Substitutions in a minibinder against Acidovorax LprI

The target is the lysozyme inhibitor LprI N-terminal domain-containing protein from Acidovorax.

Target sequence: MALTRFTASLMLLLGSTLAWAAQANPTECTSGVRFTAAQAEIDAALKTVGDGPLRNRARLESQLKASGATRGWSQEQQAEMLRKAYSSAGYWALEKAKQPHVSTLMQAVTASSGPDPRVSKCTAARQVKASAWAVADIHGRQYAYVAREVGLIQATQAKAR

Starting binder: DIDEEKREAAIEYAEELLEVIRRVIRRMRNGSPSGPTMDQVFKFLKEELDELIKMLRNDPGSSDFLEEIYEELA

Backbone model:
Amino acid sequence: MALTRFTASLMLLLGSTLAWAAQANPTECTSGVRFTAAQAEIDAALKTVGDGPLRNRARLESQLKASGATRGWSQEQQAEMLRKAYSSAGYWALEKAKQPHVSTLMQAVTASSGPDPRVSKCTAARQVKASAWAVADIHGRQYAYVAREVGLIQATQAKAR
Amino acid sequence: DIDEEKREAAIEYAEELLEVIRRVIRRMRNGSPSGPTMDQVFKFLKEELDELIKMLRNDPGSSDFLEEIYEELA
């Protein structure tokens, strides 16, 4: 009774596990389709986070220029306001919080290039996406912090005039 | 003091980025297929480092560190 049930359950679990692993297991990235898809996911994630700092700076400069025209700030004053915001303790706290996510991201990308990159790449793609989202989230918080510091969201910069 | 803590954190982060950049350049130079992944890794790391350099460029206390970075990247 117990032996018959146990044996049948083991066979079903082993069969299901093997079929599932061959079809969907990310660590078995031996298929050219899965390997190519994992590579594309890694590349897309890196491109997404790589644009974050440039978009932040461009957006802040544009918004500050528009606000400065209304408030009478020169280009030099705008540049000084940004310099102070980027040098502030709150901004650097966000840079420090970003470090472990960048480190994890690079470790995942490095693992995709390990001794057998085909085996590692699908696992790395999952880790890269999670870490890239964490970096992108911090890029968003850095934007909001600088925007507050330079008076686009009612910050102490108004007192500095 | 707050500015000094910020500077230390930024320099530590920049040094970590530089370490990873050195590994990426070594892989690209050693003839391994760089492929799209290595090119994208290099672009990402360079943009993160460039943003740090721009922020530190206006900080007099960071001038020695920036000089070291410029010499290494030359």

All structures and effects described here come from computation, and none from experiment.

1. R27Y with T37I underperforms the starting design, the initial parent, in silico. In the parent, binder Arg27 on helix 1 only grazes target Thr110 and Ser113, while Thr37 on helix 2 hydrogen-bonds to target Gln39 and Asp43. The candidate cannot be placed reliably. Isoleucine lacks the hydroxyl for those bonds, a plausible cost, though neither substitution is isolated.

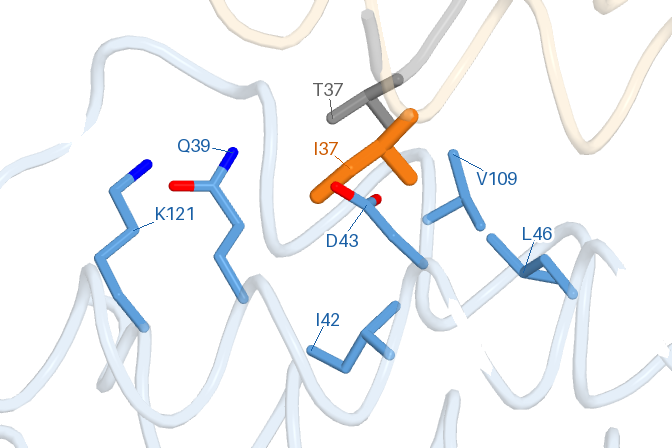
T37I near target Gln39, Asp43 and Leu46, with the old side chain gray, the new one orange and target residues blue. Throughout, dashed lines are the polar contacts of just the one model drawn; some don't hold up in repeat predictions, and the text doesn't count them.

2. R27L alone is inferior by the score and is dropped. It removes a positive charge at the edge of the interface, and the modelled complex becomes uncertain. The faint contacts of binder Arg27 with target Thr110 and Ser113 do not explain this.

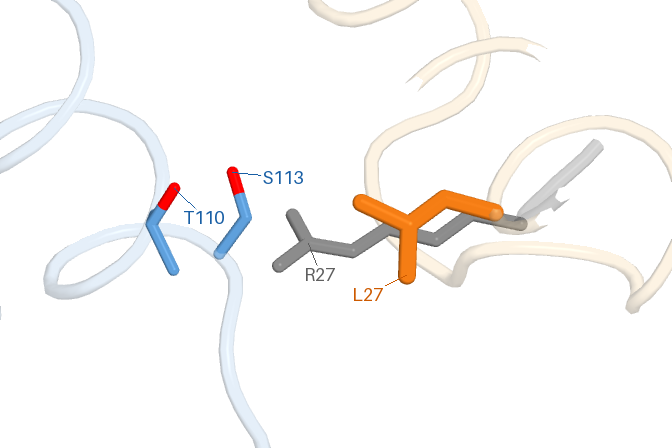
R27L beside target Thr110 and Ser113.

3. With E48D, predicted binding is weaker, and the parent stays. Binder Glu48 on helix 2 forms a salt bridge with target Lys98 and a hydrogen bond with His139, despite the like charge of target Glu95 nearby. The candidate has no dependable binding mode. Aspartate keeps the charge but is one methylene shorter, so reach probably matters here.

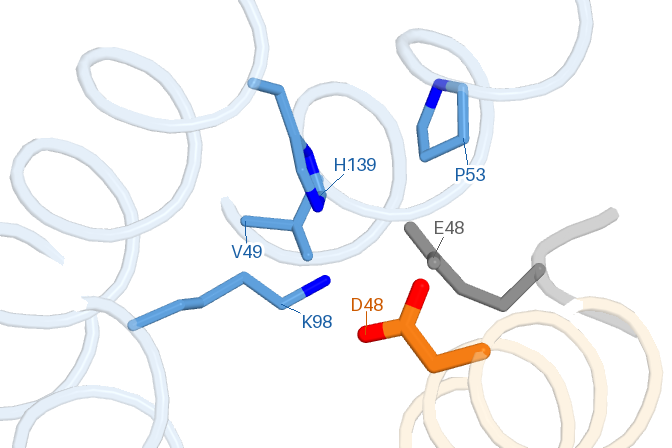
E48D with target Lys98 and His139.

4. Y13D with E16T is computed to be unfavorable and is discarded. On binder helix 1, Tyr13 rests against target Gln99 and Glu16 brushes Ser103. The candidate's position is unresolved. Exchanging a broad ring for a short carboxylate may remove useful packing, but E16T could also contribute.

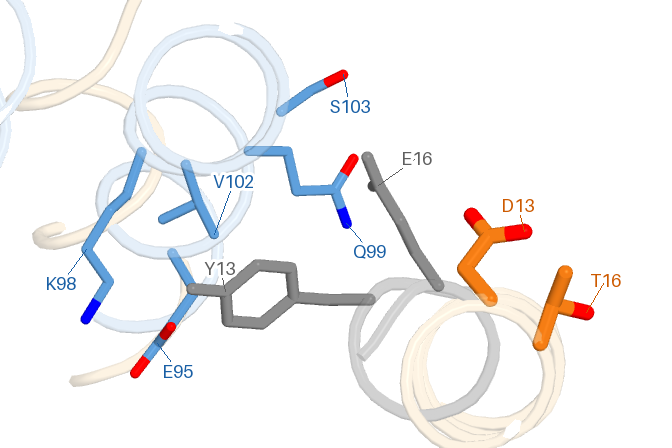
Y13D and E16T overlaid on the parent's pose, near target Gln99, Val102 and Ser103.

5. The candidate carrying P36G and F44H underperforms in silico and is set aside. Binder Pro36 hardly reaches target Asp43, whereas Phe44, on the same helix, sits among target Val49, Gly50, Val102, Leu105 and Met106. No reliable complex emerges. A polar imidazole likely suits this nonpolar pocket poorly, and glycine may also loosen the helix.

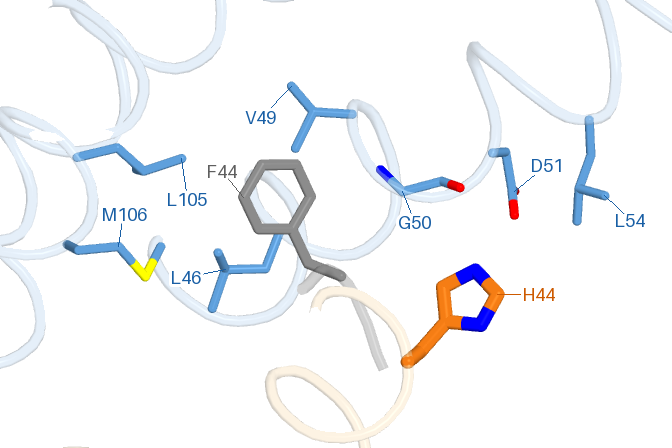
F44H overlaid on the parent's pose, among target Val49, Gly50, Leu105 and Met106.

6. F44M alone gives weaker predicted binding, so binder Phe44 is retained. Methionine is hydrophobic, yet it yields no trustworthy placement in the pocket between target Val49 and Leu105. This suggests that the site needs the bulk and rigid shape of the phenyl ring as well as its nonpolar character.

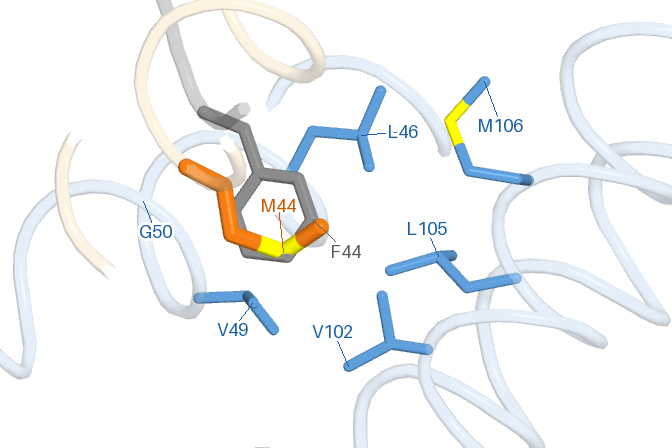
F44M among target Val49, Val102, Leu105 and Met106.

7. K6Y, R27L, F44L and N58D together are inferior by the score, and none is kept. In the parent, binder Lys6 contacts target Trp92 and hydrogen-bonds to the Ser87 backbone, Arg27 is peripheral, Phe44 fills the pocket and Asn58 lies against target Arg83. The candidate docks without confidence. Loss of the phenyl ring is a likely factor, but R27L is also unfavorable alone in this parent.

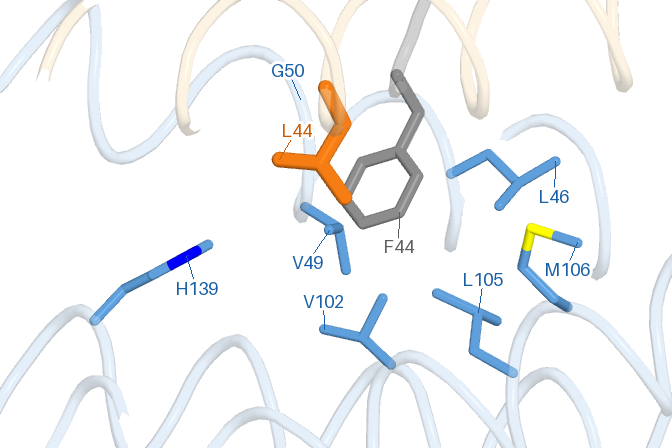
F44L among target Val49, Val102, Leu105 and Met106.

8. K6Q outperforms the parent in silico by a wide margin and becomes the new parent. On helix 1, binder Lys6 bonds to the backbone of target Ser87 and leans on Trp92, whereas Gln6 only skims Ala89 and Trp92. Binder Gln40 also loses its packing with target Asp43. These losses do not explain the gain, although a neutral amide may be easier to accommodate here than a charged amine.

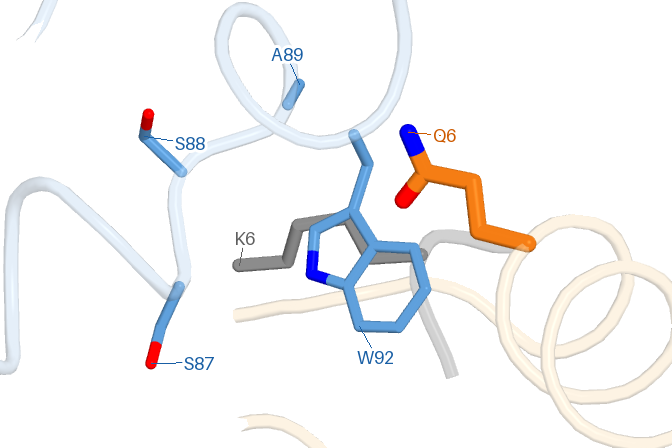
K6Q near target Ser87, Ala89 and Trp92.

9. Predicted binding is stronger with V20M and R27L, and both are carried forward. Binder Val20 on helix 1 reaches only target Met106, while the longer Met20 also covers Val102 and Ser103. Like the arginine before it, binder Leu27 makes only glancing contacts, now with target Val109 and Ser113. Binder Val24 replaces Val41 against target Met106, and the Thr37 backbone gains a hydrogen bond to target Asp43. Wider nonpolar coverage by Met20 is a plausible cause but is not isolated. R27L, unfavorable earlier, is at least tolerated in this setting.

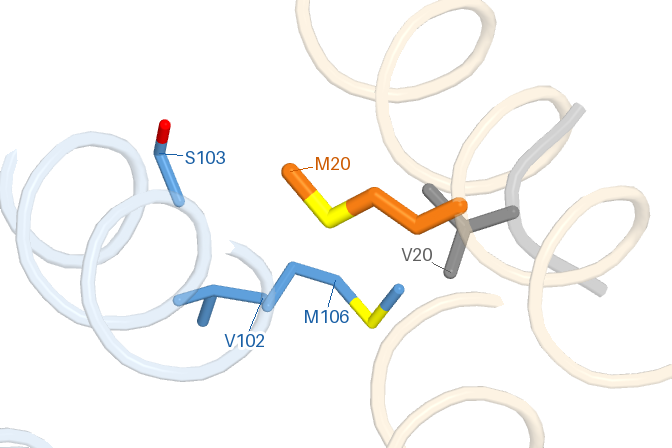
V20M beside target Val102, Ser103 and Met106.

10. E51R is computed to be unfavorable, leaving the parent unchanged. Binder Glu51 on helix 2 lies against target Pro53 and forms a salt bridge with Arg57. Arginine keeps the Pro53 contact, but forfeits the bridge and brings a positive charge near target Lys98. Among other shifts, binder Ile2 and Leu56 leave target Trp92 while Gln6 settles against it. The basic neighbors appear to favor an acid at position 51.

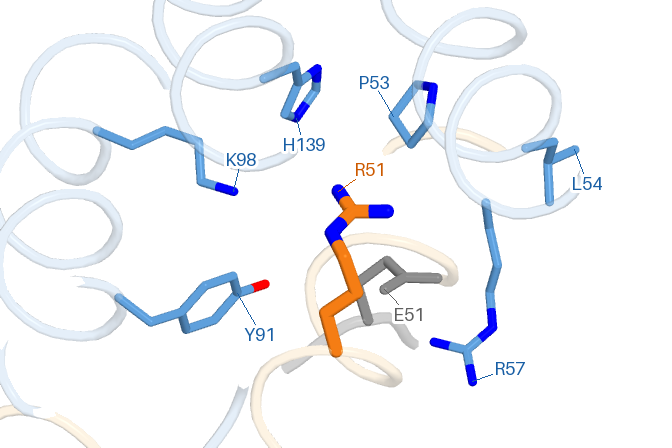
E51R near target Pro53, Arg57 and Lys98.

11. Y13N, R23F, P36I and L45Y together are far inferior by the score and are rejected. In the parent, binder Tyr13 meets target Gln99, Arg23 meets Met106, Pro36 skirts the area around Gln39 and Asp43, and Leu45 lightly touches Val102 and Met106. The candidate has no credible docked position. Ring loss at position 13 or crowding near target Met106 could be responsible, but the effects cannot be separated.

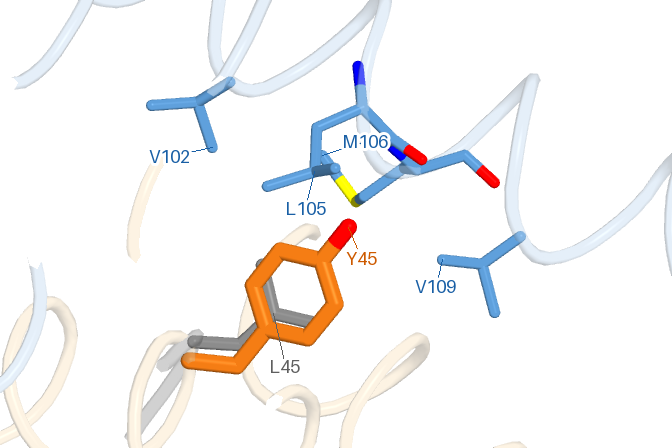
L45Y near target Val102, Leu105, Met106 and Val109.

12. M55S leaves predicted binding about the same and is not adopted. Binder Met55 on helix 2 spans target Tyr91, Trp92 and Glu95, whereas serine retains only Trp92. Binder Glu47 gains contact with target Leu54, while other contacts lapse, including binder Leu56 with target Trp92. The methionine's extra reach seems to add little overall.

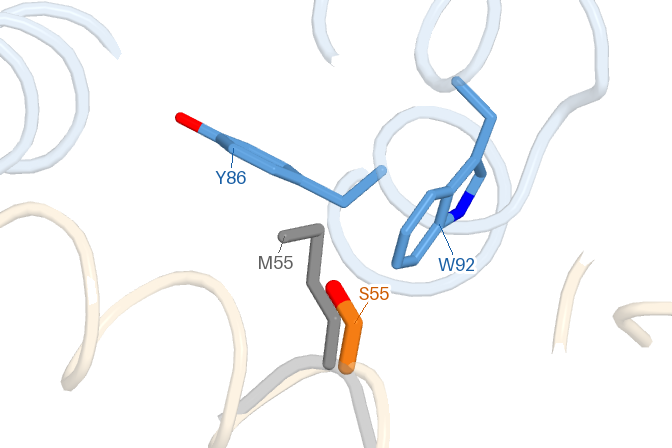
M55S near target Tyr86 and Trp92, with the parent overlaid on the new pose.

13. The combination of Y13F, P33D, S34T and V41A is superior by the score and becomes the parent. Binder Phe13 keeps the tyrosine's contact with target Gln99 and adds Val102. In the binder loop, Pro33 only grazes target Gln39, whereas Asp33 hydrogen-bonds to Ser113 and forms a salt bridge with Lys121. Binder Thr34 gives up the serine's bond to the target Ser112 backbone and merely brushes Gln39. On helix 2, binder Val41 contacts target Val109 but Ala41 contacts Met106, which binder Phe44 regains and Val24 leaves. Closer nonpolar packing may help, though no single substitution can be credited.

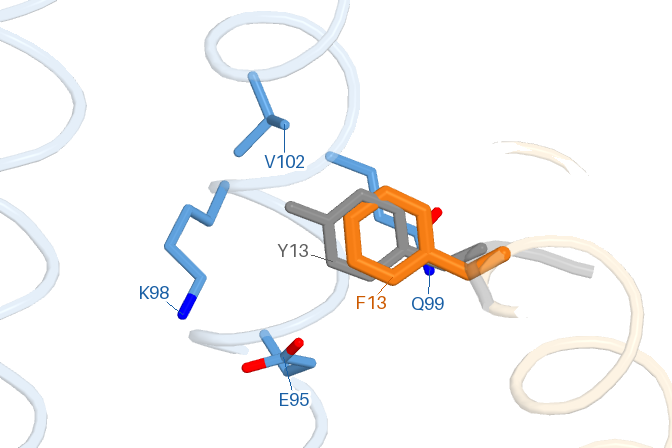
Y13F beside target Gln99 and Val102.

14. T34Q with E47Y performs about as well as the parent in silico and is not kept. Binder Gln34 lies against target Ser113, replacing the threonine's faint contact with Gln39. On helix 2, binder Tyr47 extends the glutamate's contact with target Leu54 to Pro53. The salt bridge from binder Asp33 to target Lys121 disappears, so gains and losses may cancel.

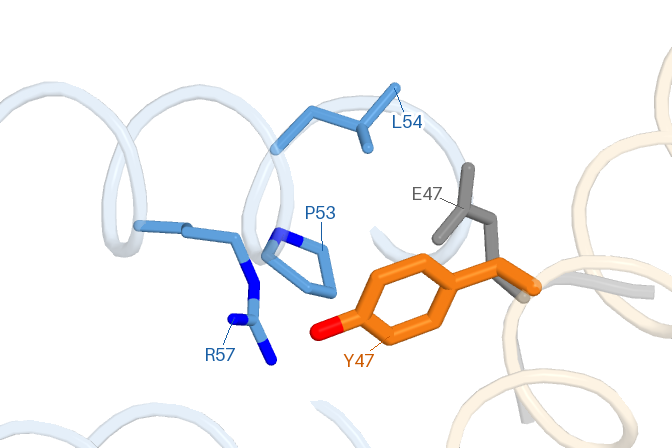
E47Y near target Pro53, Leu54 and Arg57, with the parent overlaid on the new pose.

15. D33S with S62V is computed to be roughly neutral, and the parent stands. Binder Ser33 loses the aspartate's bonds to target Ser113 and Lys121, and Phe13 slips from target Val102. Position 62, on binder helix 3, makes no lasting target contact as either residue. The loop's polar contacts therefore seem dispensable, perhaps because water competes for them.

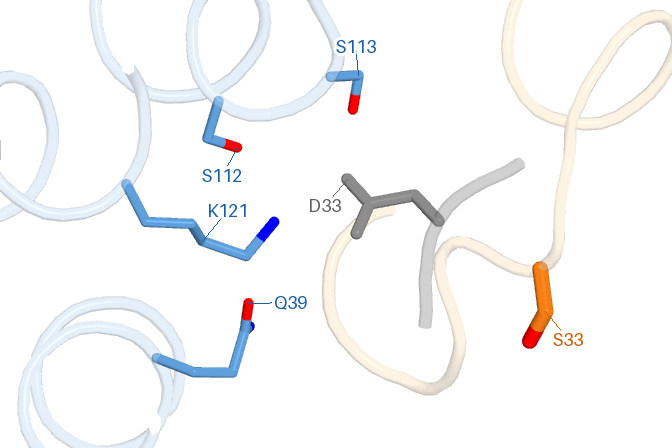
D33S near target Ser113 and Lys121.

16. R23K with E47V is about level with the parent by the score, so neither is retained. Binder Lys23 on helix 1 sits more firmly against target Thr110 than the arginine does, and Val47 adds target Pro53 to the Leu54 contact. The bridge from binder Asp33 to target Lys121 is again lost. As with tyrosine, added packing at position 47 brings no evident net benefit.

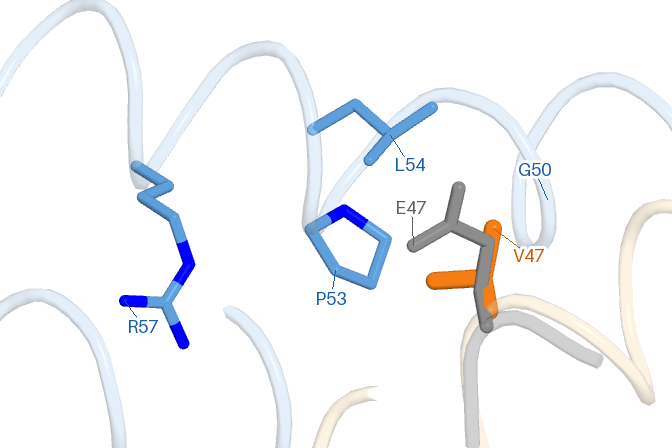
E47V near target Pro53, Leu54 and Arg57.

17. Predicted binding is much weaker with F13Q, D33Q, T37M and A41F, and all are discarded. The parent uses binder Phe13 against target Gln99 and Val102, Asp33 against Ser113 and Lys121, Thr37 against Gln39 and Asp43, and Ala41 against Met106. The candidate's arrangement is uncertain. Losing the ring at 13, losing the hydroxyl at 37 and forcing bulk into 41 are all plausible causes.

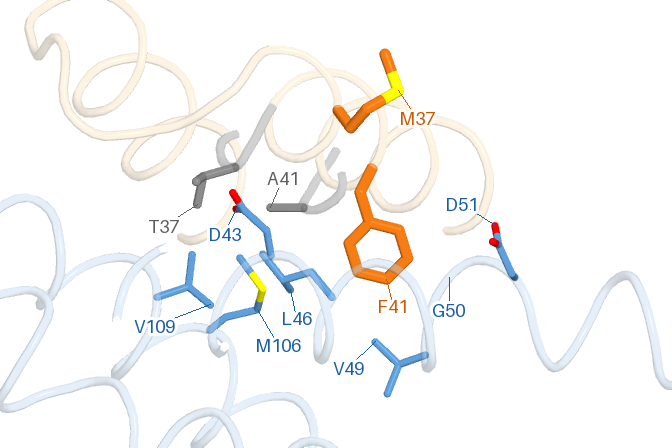
T37M and A41F overlaid on the parent's pose, near target Asp43, Leu46, Met106 and Val109.

18. M20I with E48H underperforms heavily in silico, and the parent is kept. Binder Met20 covers target Ser103 and Met106, while Glu48 bonds to Lys98 and His139. No reliable complex is obtained. Histidine cannot supply the negative charge for target Lys98, and branched isoleucine has less reach than methionine, so either may contribute.

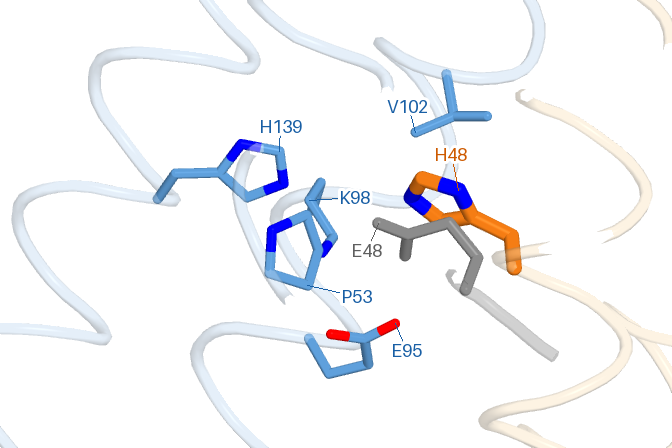
E48H near target Glu95, Lys98 and His139.

19. F13H with K54I is computed to be favorable, and both are adopted. Binder His13 keeps a ring against target Gln99 but lacks the phenylalanine's contact with Val102. On helix 2, binder Lys54 lies near the like charge of target Arg57, whereas Ile54 rests against target Tyr86. The bridge from binder Asp33 to target Lys121 lapses. Trading repulsion for nonpolar contact plausibly explains the gain, although K54I is not tested alone.

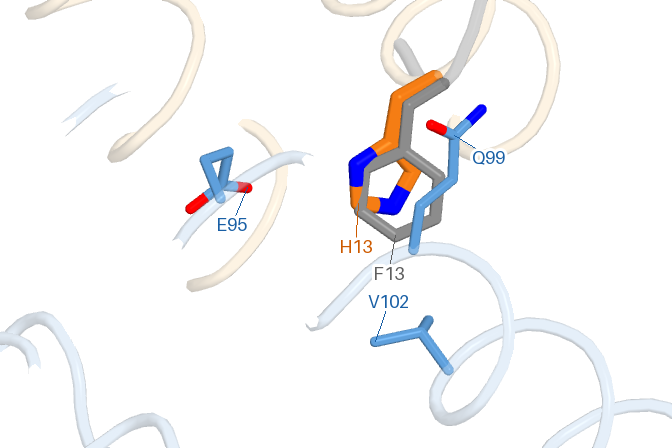
F13H near target Glu95, Gln99 and Val102, with the parent overlaid on the new pose.

Candidate 19 is the best design overall. It carries K6Q, Y13H, V20M, R27L, P33D, S34T, V41A and K54I, has a confidently modelled interface, and is far superior to the start by the score.

Final binder: DIDEEQREAAIEHAEELLEMIRRVIRLMRNGSDTGPTMDQAFKFLKEELDELIIMLRNDPGSSDFLEEIYEELA

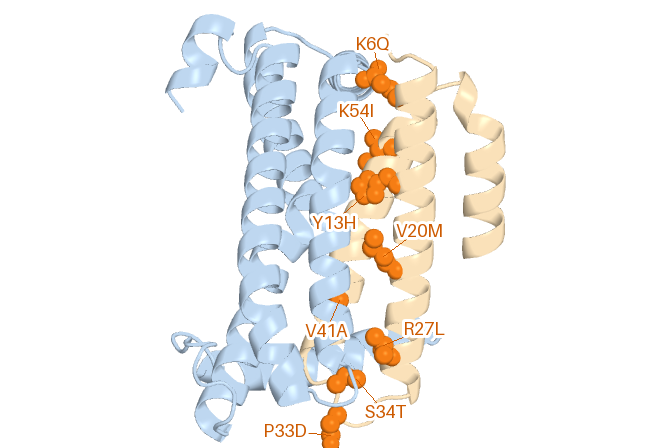
The final complex, with the target pale blue, the binder pale orange and side chains that differ from the start as orange spheres.

The predictions favor a binder anchored by helix 2. Binder Phe44 fills the nonpolar pocket around target Val49, Val102, Leu105 and Met106, where even methionine is unfavorable. Binder Glu48 supplies a long acidic side chain for target Lys98 and His139, Glu51 pairs with target Arg57, and Thr37 offers a hydroxyl to target Asp43. Binder Ile2, Ala10, Met55 and Leu56 provide nonpolar cover for target Trp92.

On helix 1, neutral glutamine at position 6 gives the largest computed gain. Evidence from combined substitutions also favors a ring at binder position 13 against target Gln99, methionine at 20 and a small residue at 41 against target Met106, and a nonpolar residue at 54 beside target Tyr86. Binder positions 33, 34, 47 and 55 appear tolerant. The changes the predictions argue against are replacing Phe44, shortening Glu48, removing the ring at 13 or the hydroxyl at 37, and placing positive charge near target Arg57 and Lys98.